User: I have the sequence of a target protein, a Cro/Cl family transcriptional regulator from Microbacterium sp., and an 85-residue minibinder as the starting design.
Target: MADVLSVSEARSNLTRLIKELQKEGGEDVIIGSHRTPQAILAPYSSRQGARVVSLRRLRELRGPIERLAWASHLADVRVYGSVARGQEAEGSDVDILVTPTDRATLFDVAQFELDLEAVLGVPVSVASTGALDPARDAGILAEAIAL
Starting binder: SELRRKLRELLLKVFRKYFSERFAEKIVRVFERYLETRIEKSRGEDYEYIFRAYLNGKYKYYKLTVTKDGEVRIRRIKEEEVKRR
Where does the binder sit?

Expert: Mostly on target helices. The target's Leu106, Phe107, Val109, Ala110 and Leu114 offer a greasy surface, with two acids, Glu113 and Glu117, beside it. Further along lie Gly130, Ala131, Asp133 and Arg136. The binder covers this mainly with its second helix, helped by Phe15, Phe19 and its first strand. Everything here, poses and outcomes alike, comes from computer prediction; nothing was measured at the bench.

User: Start with binder helix 2. Does R22F do anything to predicted binding at all?

Expert: Yes, it is predicted to weaken it greatly. Arg22 packs on the target's Leu114 and forms a salt bridge with its Glu117. With Phe22, the model no longer settles on a pose it trusts. Phenylalanine could suit the leucine but has no charge to offer the acid, which may be part of the problem. Arg22 stays.

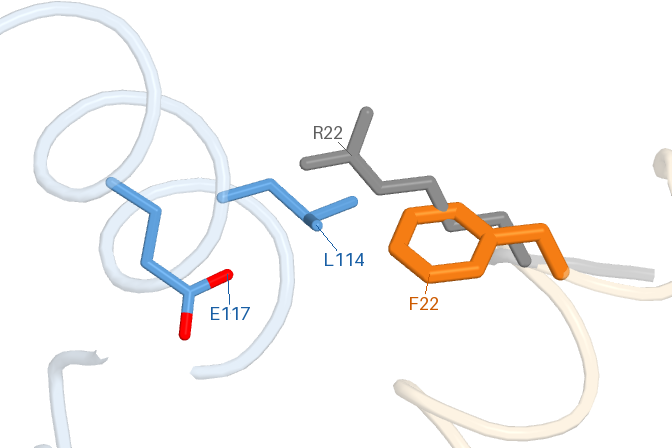
Close-up of R22F, with the old side chain in gray, the new one in orange and the target's Leu114 and Glu117 in blue. Each close-up shows one of several predicted models, with close polar atoms joined by dashes; the text counts only contacts that most of the models share.

User: Next, F15L on helix 1. Would you tell me whether that variant is predicted to bind more tightly or more loosely than the working design?

Expert: Much more loosely, by prediction. Phe15 packs on the target's Phe107. Leucine is also greasy, yet the model finds no dependable pose with it. Losing the aromatic ring opposite another aromatic residue is a plausible reason. Phe15 is kept.

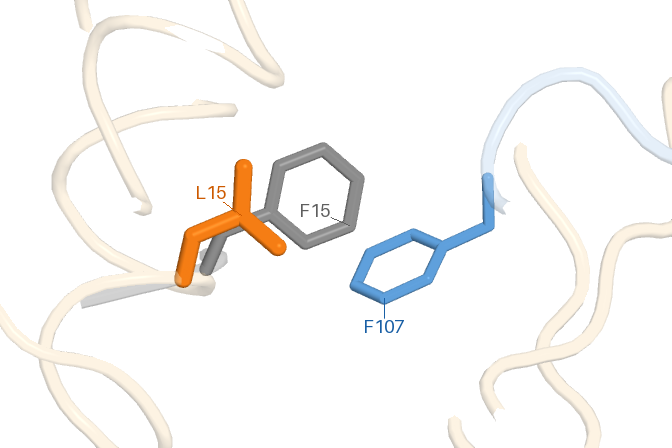
Close-up of F15L beside the target's Phe107.

User: Would Y34I hurt how this binder is predicted to stick to the target?

Expert: Yes, it's predicted to hurt badly. Tyr34, on helix 2, packs on the target's Leu106 and Ala131. Isoleucine leaves the interface without a reliable predicted arrangement. It is greasy but smaller, with neither ring nor hydroxyl, so it probably can't replace what tyrosine provides. The working design is still the starting one.

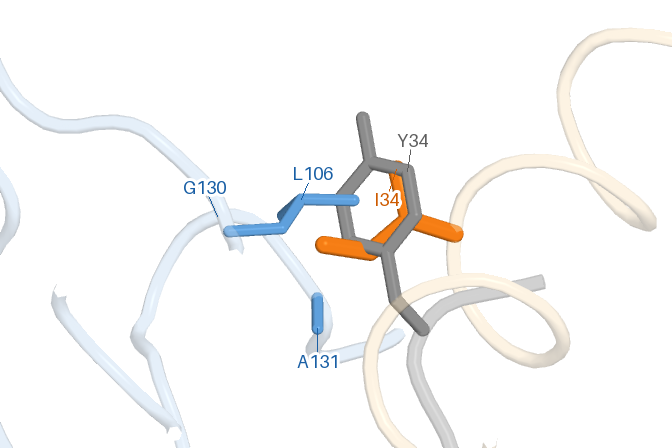
Close-up of Y34I with the target's Leu106, Gly130 and Ala131.

User: I need a short answer on E25R, also on helix 2: what is its expected effect on binding?

Expert: Expected to enhance binding. Neither Glu25 nor Arg25 holds a steady contact with the target. Elsewhere, the binder's Arg33 gains packing on the target's Ala127 and its Thr37 on Asp133, while the binder's Phe23 loses Leu114. Those shifts don't clearly explain the gain. E25R is carried forward.

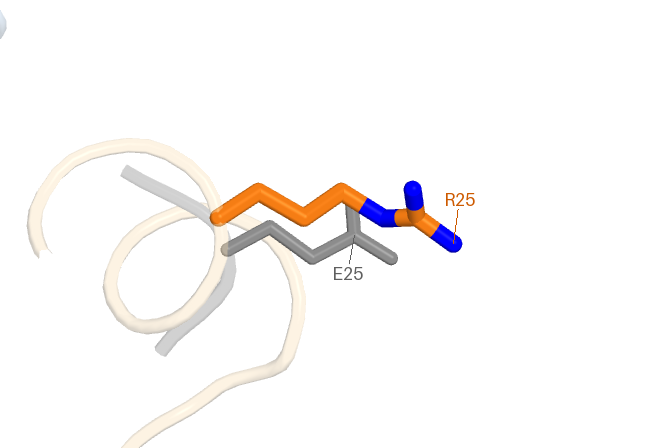
Close-up of E25R; no target residue is close enough to be drawn.

User: Does R76E, out on strand 3, do anything to predicted binding?

Expert: Yes, it is predicted to strengthen it. This is another position with no steady target contact before or after the edit, and no contact changes elsewhere. The edit reverses a charge, but the contacts don't say why that helps. The working design now carries E25R and R76E.

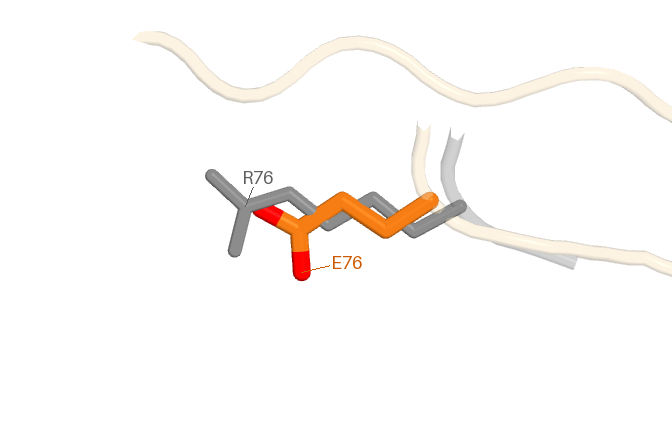
Close-up of R76E; no target residue is close enough to be drawn.

User: Now a double edit, T37N + R52P, on helix 2 and strand 1. Is it predicted to bind more tightly or more loosely than the working design?

Expert: Far more loosely, by prediction. Thr37's side chain hydrogen-bonds to the target's Ala131 backbone and to Arg136, and packs on Asp133. Asn37 makes only faint contact with that region. Position 52 grazes the target's Phe107 either way, but the binder's neighboring Phe51 loses its packing there. The lost contacts at 37 may matter, though this round can't separate the two edits. Neither is kept.

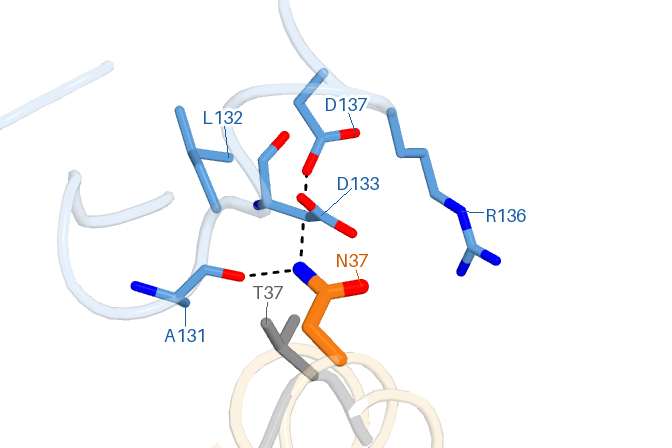
Close-up of T37N from the double edit, with the target's Ala131, Leu132, Asp133, Arg136 and Asp137.

User: Would L10F, on helix 1, hurt predicted binding?

Expert: Yes, it's predicted to hurt. Neither Leu10 nor Phe10 steadily touches the target, so the contacts offer no explanation. The bulkier ring might disturb the binder itself, but that is only a guess. Leu10 remains.

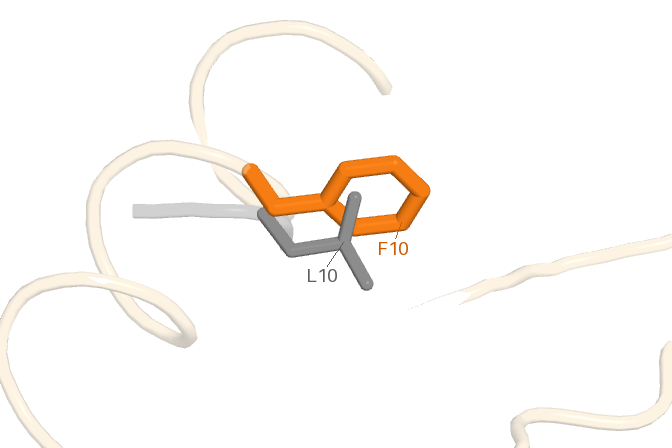
Close-up of L10F; no target residue is close enough to be drawn.

User: In brief, what is the expected effect of R38L + F51I on binding?

Expert: Expected to diminish it severely. Arg38's side chain hydrogen-bonds to the target's Gly130 backbone, and Phe51 packs on the target's Phe107. With both replaced, the model has no trustworthy pose. Leucine can't make a side-chain hydrogen bond, and isoleucine lacks an aromatic ring; either loss could contribute, and the pair can't be untangled here. Both original residues stay.

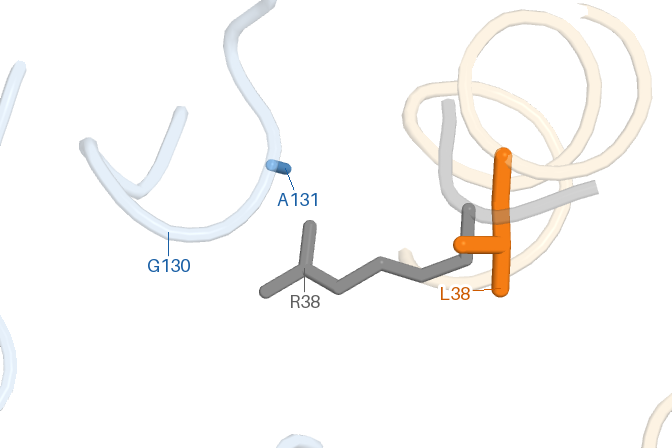
Close-up of R38L, the variant laid onto the earlier design's pose, with the target's Gly130 and Ala131.

User: Take T37N by itself. Does it do anything to predicted binding?

Expert: Yes, it is predicted to weaken it greatly. Thr37's contacts with the target's Ala131, Asp133 and Arg136 all go, and Asn37 makes no steady ones. The binder's Phe23 gains packing on the target's Phe107, evidently without making up the loss. Asparagine is polar too, so polarity alone seems insufficient; its larger size may be what fits poorly. T37N is thus enough for a large predicted loss without R52P, whose own effect remains unknown. Thr37 stays.

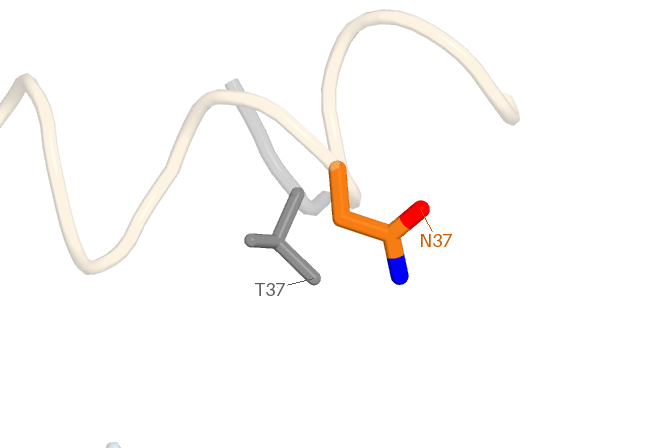
Close-up of T37N alone, the old binder laid onto the new pose; no target residue is close enough to be drawn.

User: And K26V + Y49M, on helix 2 and strand 1: tighter or looser than the working design?

Expert: Looser, by prediction. Lys26 packs on the target's Glu113 and Leu114 and forms salt bridges with Glu113 and Glu117. Val26 still packs there, and on Ala110, but has no charge for the two acids. Met49 loses Tyr49's packing on the target's Leu106, which the binder's Ile27 picks up. The missing charge is a likely factor, but the edits weren't separated. Neither goes forward.

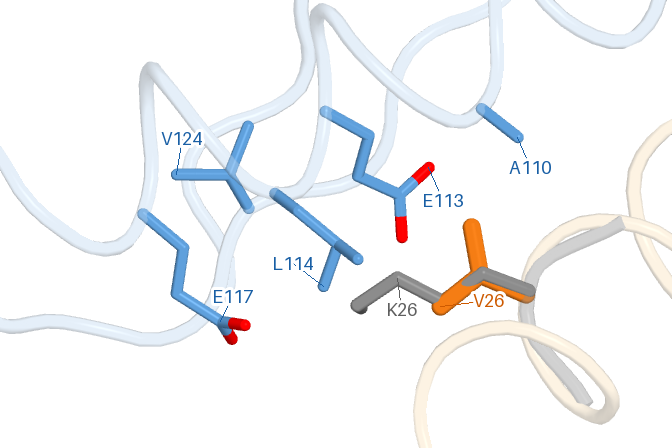
Close-up of K26V with the target's Ala110, Glu113, Leu114, Glu117 and Val124.

User: Would K26R + I27A, neighbors on helix 2, hurt predicted binding?

Expert: No, it should help, according to the prediction. Arg26 keeps both salt bridges, to the target's Glu113 and Glu117, and adds packing on Ala110 to that on Glu113 and Leu114. Ala27 still packs on the target's Phe107 but gives up Ala110. The binder's Phe23 gains Phe107, while its Arg22 loses Leu114 and Glu117 and its Tyr34 loses Gly130. Keeping a positive charge by the acids fits the result, but credit can't be divided between the edits. Both join E25R and R76E in the working design.

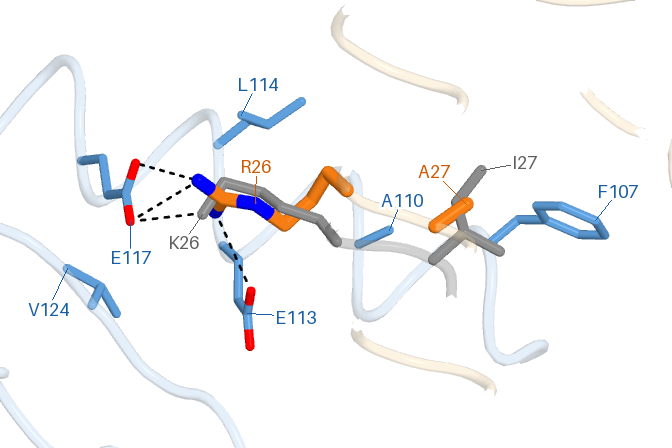
Close-up of K26R + I27A with the target's Phe107, Ala110, Glu113, Leu114, Glu117 and Val124.

User: A short answer on R85Q, at the binder's last residue: what is the expected effect?

Expert: Expected to have no real effect on binding. Neither Arg85 nor Gln85 steadily contacts the target, so removing this charge plausibly costs nothing there. The working design keeps Arg85.

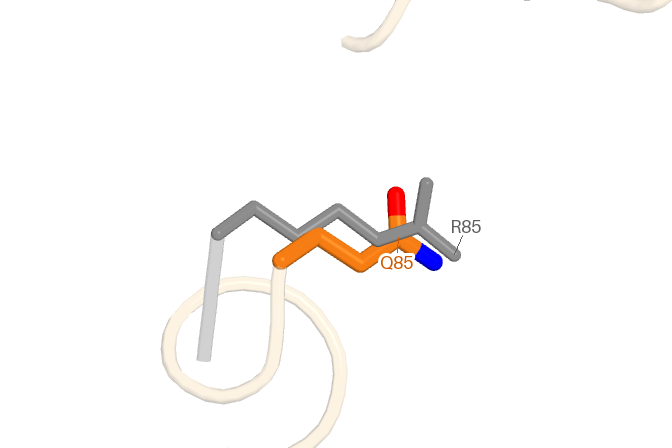
Close-up of R85Q; no target residue is close enough to be drawn.

User: Does R38P, on helix 2, do anything to predicted binding?

Expert: Yes, it is predicted to weaken it greatly. Arg38 loses its side-chain hydrogen bond to the target's Gly130 backbone and its packing on Ala131. The whole pose shifts, and the binder's Ala53 comes off the target's Phe107. Proline tends to disrupt helices, so the damage may go beyond one lost side chain. Arg38 stays.

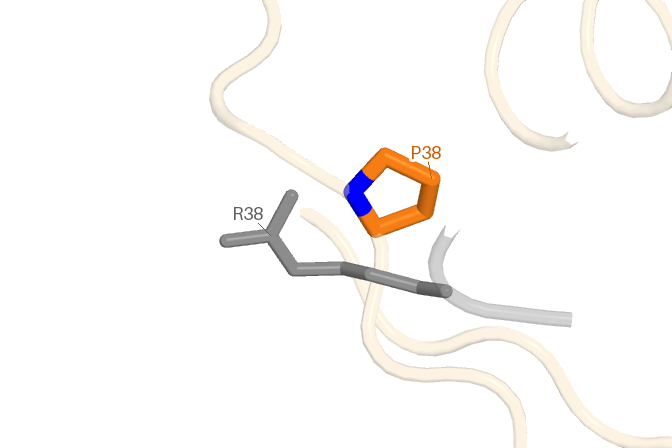
Close-up of R38P, the old binder laid onto the new pose; no target residue is close enough to be drawn.

User: Is R26L predicted to bind more tightly or more loosely than the working design?

Expert: More loosely. Leu26 still packs on the target's Ala110, Glu113 and Leu114, but both salt bridges vanish. The binder's Arg22 regains its bridge to Glu117 and Tyr34 its packing on Gly130, while Arg33 loses its links to Glu113 and the Val126 backbone. Since the packing at 26 survives, the missing charge is the likeliest reason. Arg26 is retained.

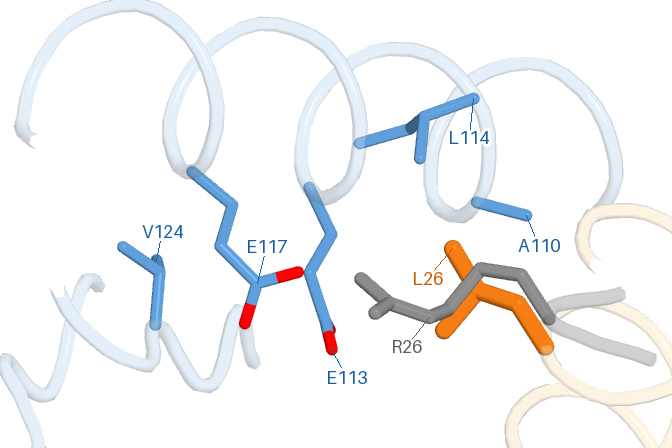
Close-up of R26L with the target's Ala110, Glu113, Leu114, Glu117 and Val124.

User: Would R33N, further along that helix, hurt predicted binding?

Expert: No, likely no real effect. Arg33 forms a salt bridge with the target's Glu113, and its side chain hydrogen-bonds to the Val126 backbone. Asn33 makes no steady contact, yet the prediction hardly moves. Perhaps Arg26, which also bridges Glu113, makes this charge dispensable. Arg33 stays in the working design.

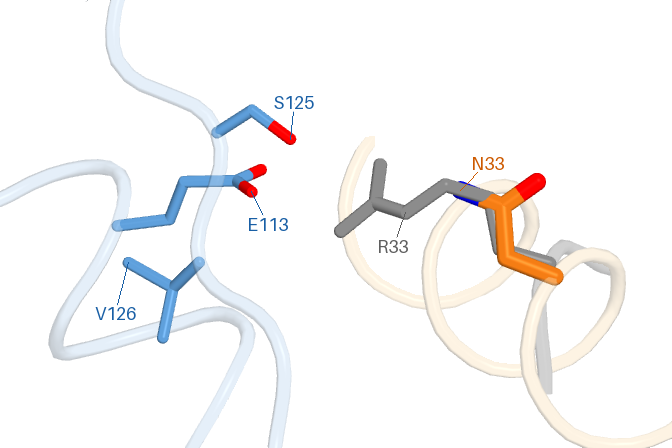
Close-up of R33N with the target's Glu113, Ser125 and Val126.

User: Briefly, what is the expected effect of A27S on binding?

Expert: Expected to have no effect. Ala27 and Ser27 both pack on the target's Phe107; they are similarly small, which may be why the swap is tolerated. Ala27 stays.

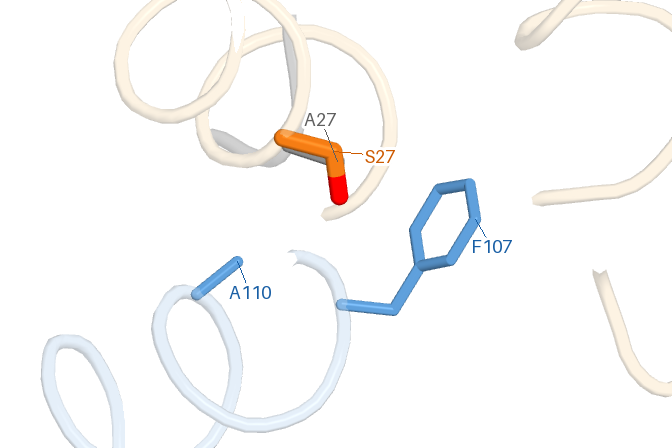
Close-up of A27S with the target's Phe107 and Ala110.

User: Which design comes out on top?

Expert: The one carrying E25R, R76E, K26R and I27A, predicted to be far better than the start, with a confident modelled interface.
Final binder: SELRRKLRELLLKVFRKYFSERFARRAVRVFERYLETRIEKSRGEDYEYIFRAYLNGKYKYYKLTVTKDGEVRIREIKEEEVKRR

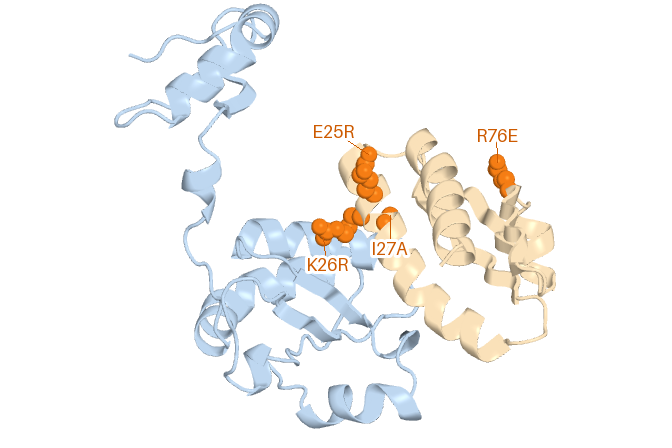
The whole final complex, with the target in pale blue, the binder in pale orange and the side chains that differ from the start as orange spheres.

User: So what does this target want from a binder?

Expert: The predictions favor aromatic side chains around the target's Phe107 and Leu106. Phe15 and Tyr34 tolerate neither of the aliphatic swaps tried; Phe19, Phe23, Phe31, Tyr49 and Phe51 also pack there, but were never tested alone. Position 27 can be small, as alanine or serine.

Facing the target's Glu113 and Glu117, position 26 wants a long, positively charged side chain: leucine keeps the packing and still loses out. Arginine is favored at 22 over phenylalanine, though its own contacts come and go. At 33, the charge looks optional.

Near the target's Gly130 and Ala131, keep Arg38 and avoid proline; leucine is doubtful, having been tried only alongside F51I. Keep Thr37 rather than asparagine, though its contacts are no longer among those listed in the final interface.

Finally, don't judge by contacts alone. E25R and R76E are predicted to help without touching the target, and L10F to hurt, for reasons the contacts leave open.